# Mutating a minibinder against a Viridibacillus helix-turn-helix protein

The binder covered a patch of helices and loops on a helix-turn-helix domain-containing protein from Viridibacillus. All structures and binding effects here were computed, and none is an experimental finding.

Target: MKSIANRLRILRENAELSLDVLARDINYPDIQIKAWETDQILPQIEAIKLLAIYFDVAVDWILTGEQI

Starting binder (93 residues): GVKLELFRYTDGKAIVEEIEIAADDLKAIGEKAKAALKESDDPDMAVFDAEVNGETVSFFVFPDKRSNELHVAQIKDKDEDGEKSLLIKFDLN

The two are predicted to dock like this:
Amino acid sequence: MKSIANRLRILRENAELSLDVLARDINYPDIQIKAWETDQILPQIEAIKLLAIYFDVAVDWILTGEQI
Amino acid sequence: GVKLELFRYTDGKAIVEEIEIAADDLKAIGEKAKAALKESDDPDMAVFDAEVNGETVSFFVFPDKRSNELHVAQIKDKDEDGEKSLLIKFDLN
Repeated sequence: MKSIANRLRILRENAELSLDVLARDINYPDIQIKAWETDQILPQIEAIKLLAIYFDVAVDWILTGEQI
Repeated sequence: GVKLELFRYTDGKAIVEEIEIAADDLKAIGEKAKAALKESDDPDMAVFDAEVNGETVSFFVFPDKRSNELHVAQIKDKDEDGEKSLLIKFDLN
């Protein structure tokens, strides 16, 4: 499954957010977000749901990469 | 043993499994996590290995200053078994 990590990185970069700003806004440590984006660890479903709301995308898109 | 939740994602679904870890293994993980951070060149993270039910597992550890916890997360396995995530939180103090 390639790659929740890549889609999270794309979302943040397209919104032009730094890791520390996103970390503050979603209340997760920046090192944890970095580890998600570099495919070191998996985000929990609660984090994925929050990111979906934050970036206004579907949870399923973050999980699978499928559009619409 | 201590019961913990293991997460993975399959076909766009979150699957939660219960895993039981020996109390001695959990204690060793916490001690190794603290030692790894103290020895790390990076004050915000370290990696270390620990035994879980007779198997060596790699972990990523970082402090969460907002909750005063040490977060210990299983590094993703690159093998055919799929992606798994065990997350353990230790209170500091």

The patch ran from target Asn27 through helical Ile31, Gln32 and Ala35 to the Asp39–Gln44 loop and nearby Ile4, Ile45, Ile48 and Leu63. Each design mutated the parent sequence, the best binder so far.

## Glu31Asp + Phe60Leu + Phe62Leu + Leu87Gln

Binder Phe60 and Phe62 shared target Ile31, Leu87 met target Gln44, and Glu31 lacked steady contacts. The design ranked worse and could not be placed reliably. Shrinking both aromatics may have left too little hydrophobic cover.

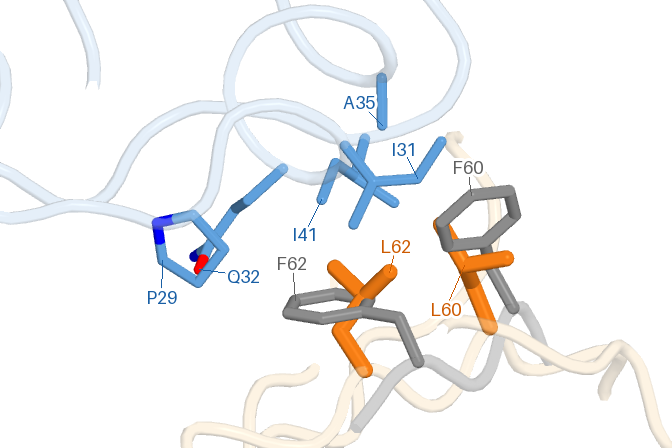
Phe60Leu + Phe62Leu near target Ile31 and Ile41, with old side chains gray, new ones orange and target residues blue. The close-ups each come from a single predicted structure, whose polar contacts are dashed; the description keeps to bonds found in a majority of the models.

## Phe7Ser + Ala73Asn

Phe7, in the first strand, grazed target Leu42, while Ala73 lay against target Ile41. Predicted affinity rose sharply, and this became the parent sequence. Ser7 hydrogen-bonded to the target's Ile45 backbone, Asn73 kept the Ile41 contact, and binder His71 gained a bond to target Gln32. A small polar residue plausibly suited the exposed backbone, although neither mutation was tested alone.

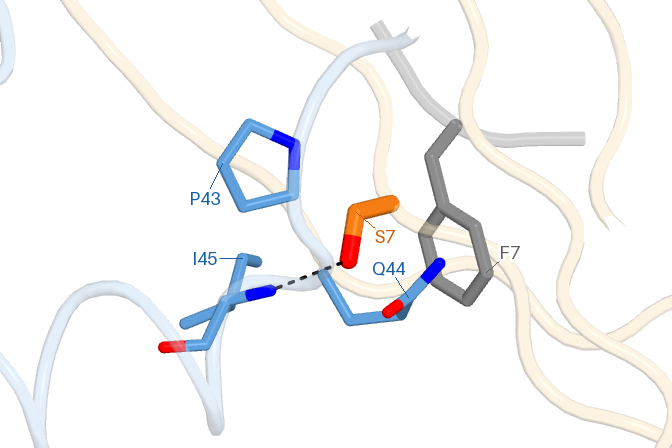
Phe7Ser beside target Pro43, Gln44 and Ile45.

## Lys13Arg + Asp44Gly + Phe60Trp + Phe62Tyr

Lys13 and Asp44 were marginal contacts, whereas the fourth-strand phenylalanines both touched target Ile41. The design was predicted to bind much worse, and its placement was uncertain. The enlarged rings may have crowded the interface.

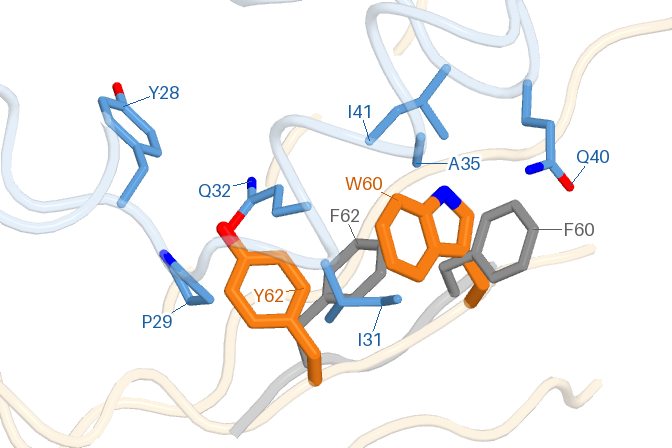
Phe60Trp + Phe62Tyr overlaid on the parent's pose near target Ile31, Gln32 and Ile41.

## Thr10Lys + Phe60Leu + Pro63Val + Leu87Gln

Phe60 covered target Gln40 and Ile41, Pro63 brushed Pro29, Leu87 met Gln44, and Thr10 made no lasting contact. The mutations were predicted to be strongly deleterious. Gln87 bonded to target Gln44, but Leu60 left Ile41 and binder Ser7 and His71 lost their hydrogen bonds, suggesting a wider shift.

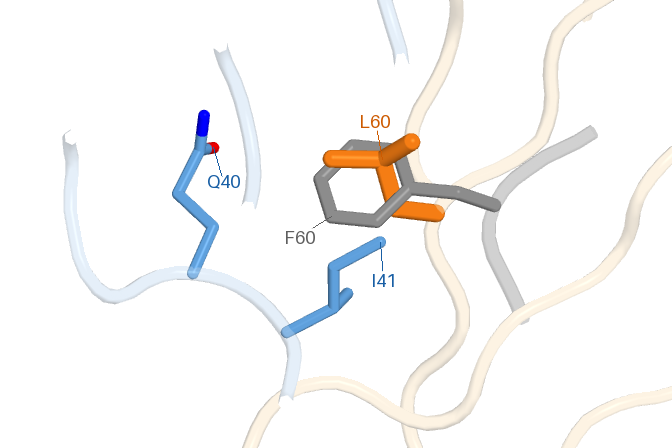
Phe60Leu beside target Gln40 and Ile41.

## Tyr9Met + Phe62Lys

Tyr9 packed against target Ile4, Leu42 and Leu63 and bonded to the Pro43 backbone; Phe62 spanned target Pro29 to Ile41. Predicted affinity fell steeply, with no dependable binding mode. Placing a charge against largely nonpolar surface was a likely cost.

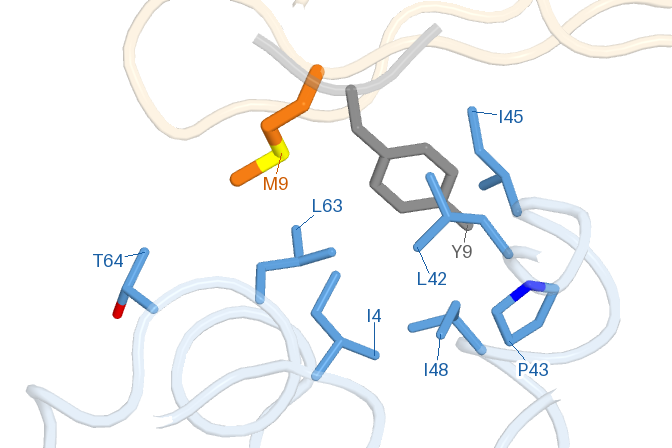
Tyr9Met overlaid on the parent's pose near target Ile4, Leu42, Pro43 and Leu63.

## Phe62Tyr + Leu87Gly

Phe62 rested on the target's Ile31 helix, and Leu87 on target Gln44. The pair was expected to hurt badly, and no convincing complex emerged. The added hydroxyl may have fitted poorly, or glycine may have loosened the sixth strand.

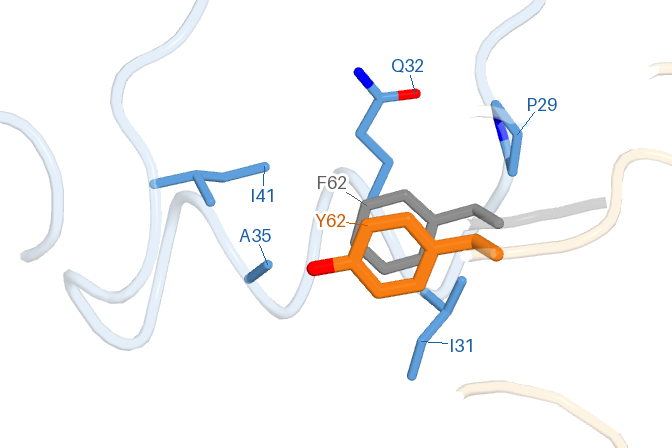
Phe62Tyr near target Pro29, Ile31, Gln32 and Ile41.

## Ser7His + Ala14Asn + Phe62Ser

Ser7 bonded to the target's Ile45 backbone, Ala14 touched Ile45 and Leu63, and Phe62 covered Ile31 and its neighbors. This design ranked worse. His7 preserved the bond, but Asn14 lost target Leu63 and Ser62 offered only a bond to Gln32, probably poor compensation for hydrophobic packing.

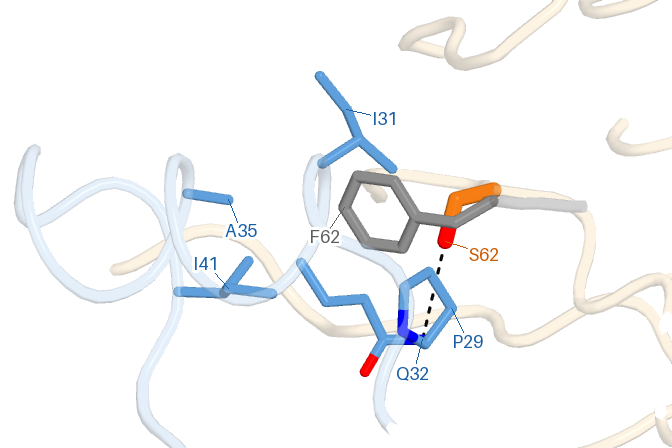
Phe62Ser near target Ile31, Gln32 and Ile41.

## Lys13Pro + Phe60Leu

Lys13 skimmed target Leu63, and Phe60 lay on Gln40 and Ile41. Binding was predicted to worsen. Leu60 only brushed the target, and proline, lacking a backbone NH, may have disturbed the second strand.

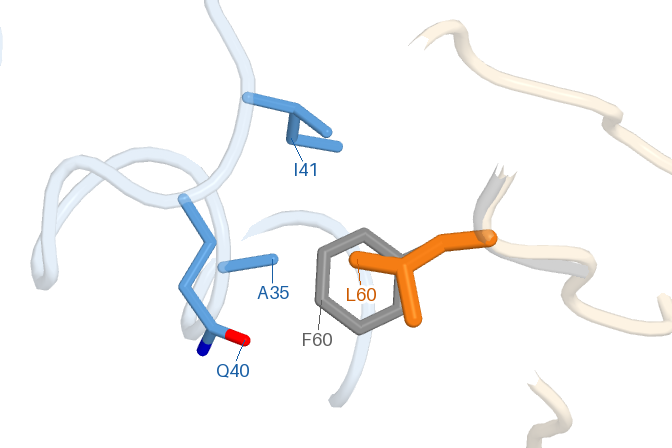
Phe60Leu near target Ala35, Gln40 and Ile41.

## Lys13Met + Phe62Leu

Lys13 hardly reached target Leu63, while Phe62 extended to target Ala35 and Ile41. The design ranked far worse. Met13 remained peripheral, Leu62 retained only target Pro29, Ile31 and Gln32, and binder His71 lost its packing on Gln32. Thinner coverage here may have contributed.

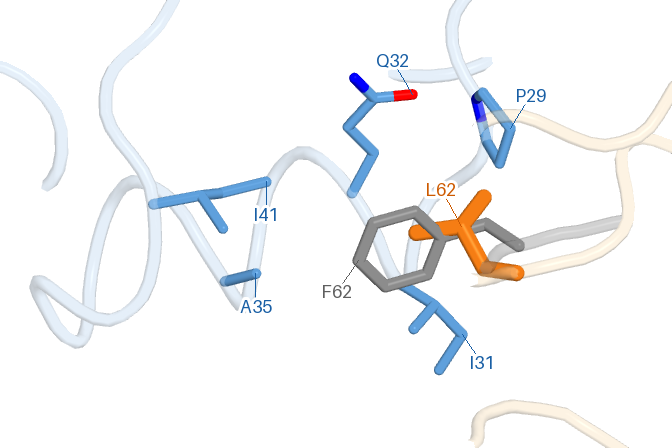
Phe62Leu near target Pro29, Ile31, Ala35 and Ile41.

## Phe62Leu + His71Trp + Ser85Ala

Phe62 and fifth-strand His71 shared target Gln32, while Ser85 bonded to target Leu42 and Gln44. The combination was predicted to be beneficial and became the parent sequence. Trp71 covered target Tyr28, Pro29 and Gln32, and Ala85 packed on Leu42 and Gln44, bonding to the latter through its backbone. Leu62 made the same contacts as in the preceding design, so the larger indole may have compensated for its smaller size.

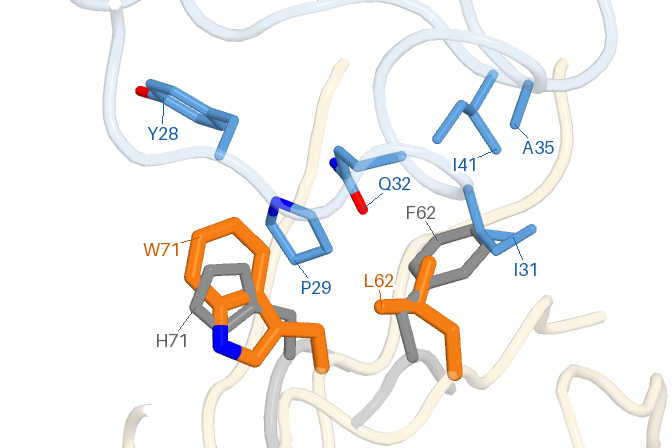
Phe62Leu + His71Trp around target Tyr28, Pro29, Ile31 and Gln32.

## Glu5Ser + Tyr9Val + Ile75Asn + Lys76Asn

Glu5's backbone bonded to target Gln44, Tyr9 bonded to Pro43, Ile75 grazed Gln40, and loop residue Lys76 formed a salt bridge with Asp39. The set was predicted to be neutral and was not adopted. Ser5 kept the backbone bond, and Val9 still touched target Leu42 and Leu63. New bonds from Asn75 to target Gln40 and Asn76 to Asp39 perhaps offset the losses.

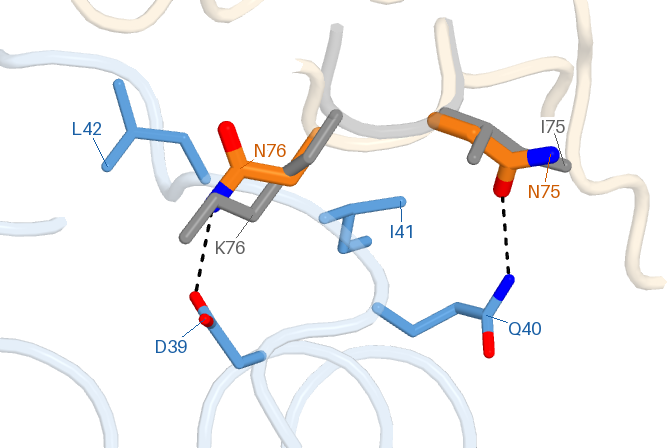
Ile75Asn + Lys76Asn beside target Asp39 through Leu42.

## Tyr9Asp + Gly12Leu + Phe60Ile

Tyr9 occupied the hydrophobic patch around target Leu42, Gly12 bordered Leu63, and Phe60 touched Ile31, Ala35 and Ile41. Predicted affinity dropped greatly, leaving the docking unresolved. A carboxylate among nonpolar side chains was a plausible cause.

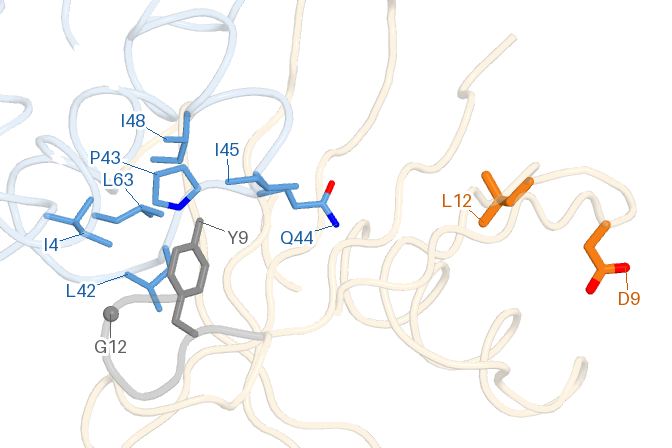
Tyr9Asp + Gly12Leu overlaid on the parent's pose near target Ile4, Leu42 and Leu63.

## Phe60His + Arg66His + Leu86Tyr + Leu87Ala

Phe60 covered target Ile31, Ala35 and Ile41, Arg66 bonded to Asn27, and both leucines grazed Gln44. The design was predicted to bind far worse. His60 gained a bond to target Gln40 but left Ile31 and Ala35, and His66 lost contact. Both losses probably mattered.

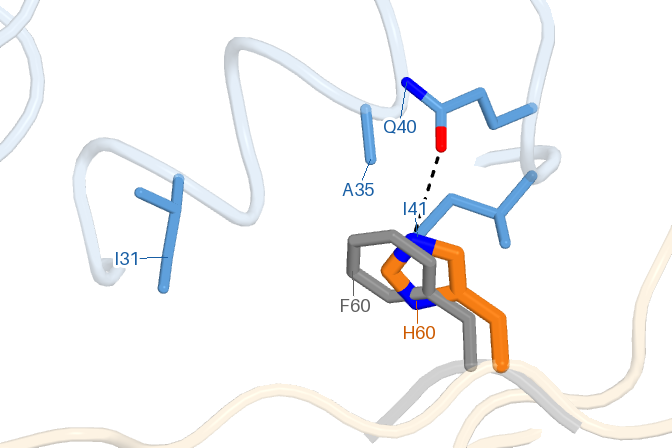
Phe60His near target Ile31, Ala35, Gln40 and Ile41.

## Met45Ile + Trp71Tyr + Lys84Arg

Trp71 spanned target Tyr28, Pro29 and Gln32, while Met45 and Lys84 were peripheral. These mutations were expected to hurt. Tyr71 no longer packed on target Gln32, consistent with a need for the larger ring beside binder Leu62.

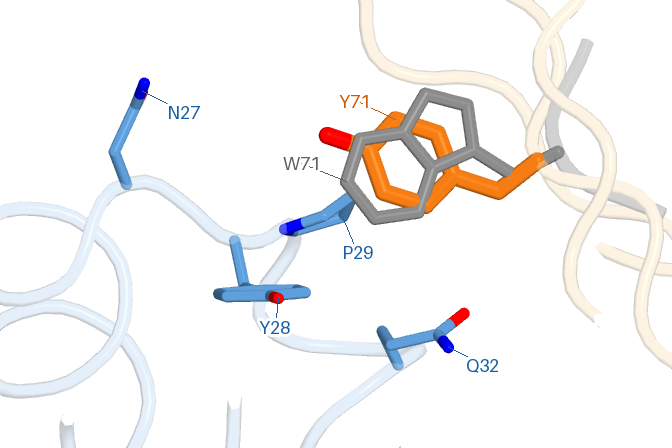
Trp71Tyr near target Tyr28, Pro29 and Gln32.

## Ser7Met + Leu62Val + Ala85Pro

Ser7 and Ala85 bonded to target Ile45 and Gln44, respectively, and Leu62 lay on Ile31. The design ranked much worse and yielded no trustworthy pose. Proline may have disrupted backbone bonding, and valine may have been too short.

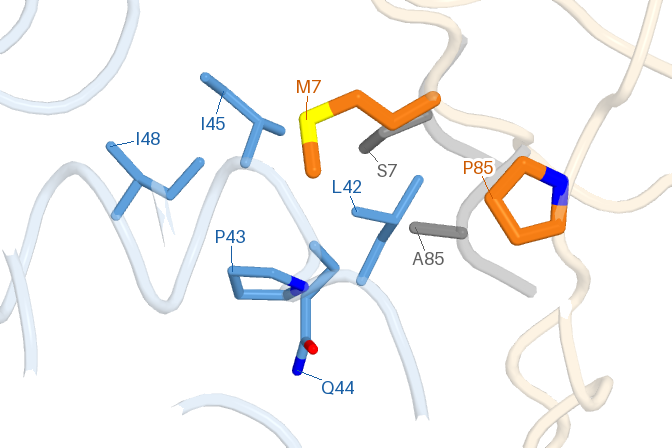
Ser7Met + Ala85Pro along target Leu42 through Ile45.

## Tyr9Trp + Ala85Ser

Tyr9 touched target Ile4, Leu42, Pro43 and Leu63, and Ala85 sat against Leu42 and Gln44. A large fall in affinity was predicted. Ser85 added hydrogen bonds, but Trp9 retained only target Leu63, suggesting that the indole did not fit.

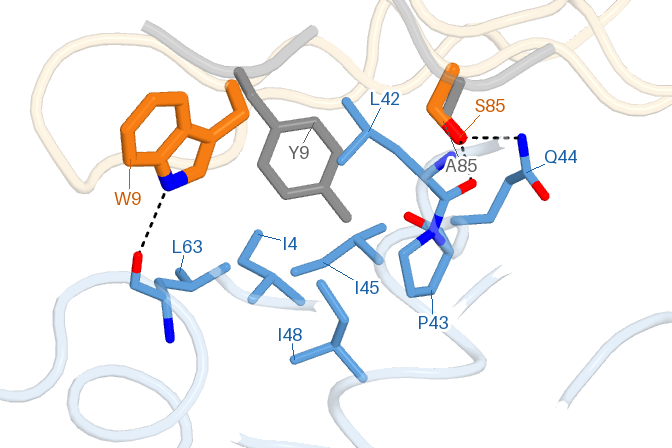
Tyr9Trp + Ala85Ser near target Leu42, Pro43, Gln44 and Leu63.

## Glu5Met + Phe60Trp + Lys76Glu + Leu87Tyr

Glu5 and Leu87 bordered target Gln44, Phe60 reached Ile31, and Lys76 paired with Asp39. The set was predicted to be highly deleterious. Trp60 left target Ile31, and Glu76 lost all steady contact, probably repelled by Asp39.

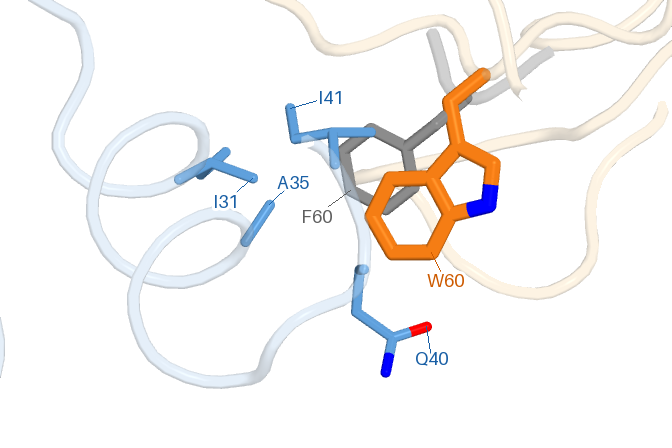
Phe60Trp near target Ile31, Ala35, Gln40 and Ile41.

## Val47Lys + Phe60Leu + Glu83Gln + Leu87Gln

Val47 had no steady contact, Phe60 covered target Ile31, Ala35 and Ile41, Glu83 touched Leu42, and Leu87 grazed Gln44. The design ranked better and became the parent sequence. Leu60 packed on target Gln40 and Ile41, Gln87 packed on Gln44, and binder Glu80 bonded to the target's Ile4 backbone. Adding Lys47 and neutralizing Glu83 may have suited the acidic target Asp39, but no mutation was isolated.

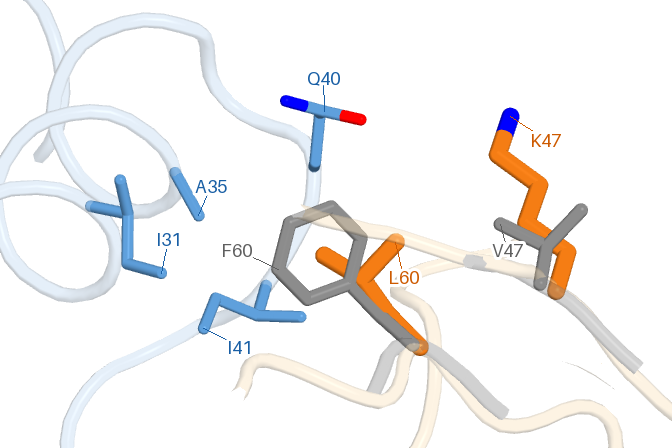
Val47Lys + Phe60Leu near target Gln40 and Ile41.

## Leu62Asp + Lys76Arg

Leu62 packed on target Ile31 and Gln32, and Lys76 paired with Asp39. Binding was predicted to be much worse. Arg76 preserved the salt bridge while Asp62 lost target Ile31, making the new carboxylate the likelier cause.

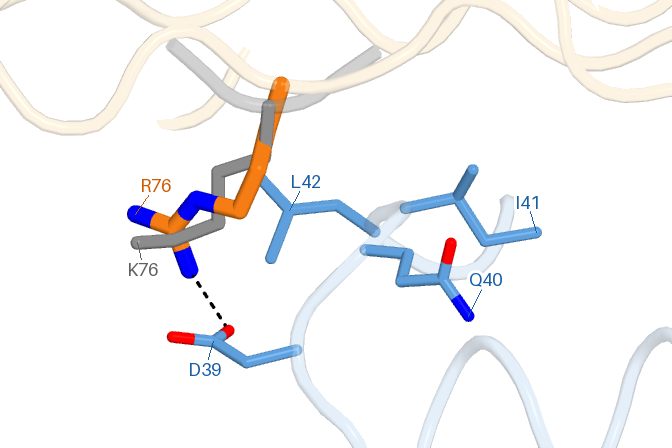
Lys76Arg beside target Asp39, Gln40 and Leu42.

## The resulting binder

The best design carried Phe7Ser + Val47Lys + Phe60Leu + Phe62Leu + His71Trp + Ala73Asn + Glu83Gln + Ser85Ala + Leu87Gln. It ranked far above the start, with a confidently modelled interface.

Final sequence: GVKLELSRYTDGKAIVEEIEIAADDLKAIGEKAKAALKESDDPDMAKFDAEVNGETVSFLVLPDKRSNELWVNQIKDKDEDGQKALQIKFDLN

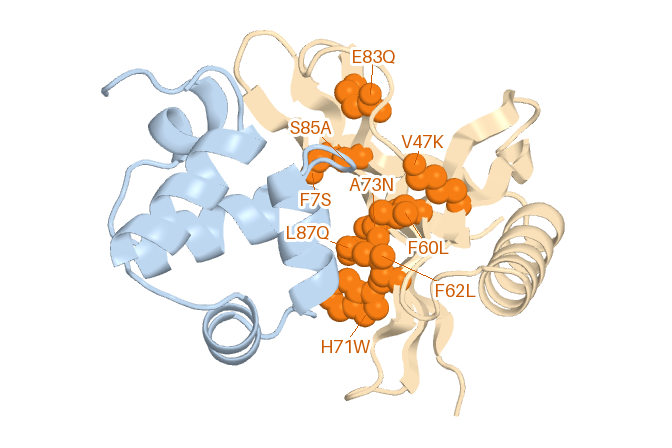
The final complex, with target pale blue, binder pale orange and mutated side chains as orange spheres.

## What the predictions favor

Along target Leu42–Ile45, the predictions favored small, hydrogen-bonding residues: binder Ser7 and, through its backbone, Ala85. Tyr9 combined hydrophobic packing with a bond to the target's Pro43 backbone, although valine was tolerated in one combination.

Target Ile31 and Ile41 favored phenylalanine or leucine at binder positions 60 and 62. Leucines succeeded only alongside Trp71, which covered target Tyr28, Pro29 and Gln32. Binder Asn73 added a bond to target Gln32, and target Asp39 favored a cationic or hydrogen-bonding partner at binder position 76.

Because mutations were always grouped, individual effects remained inferences. The predictions argued against charged or polar residues at binder position 62, tryptophan at 9 or 60, acids at 9 or 76, and new prolines within strands.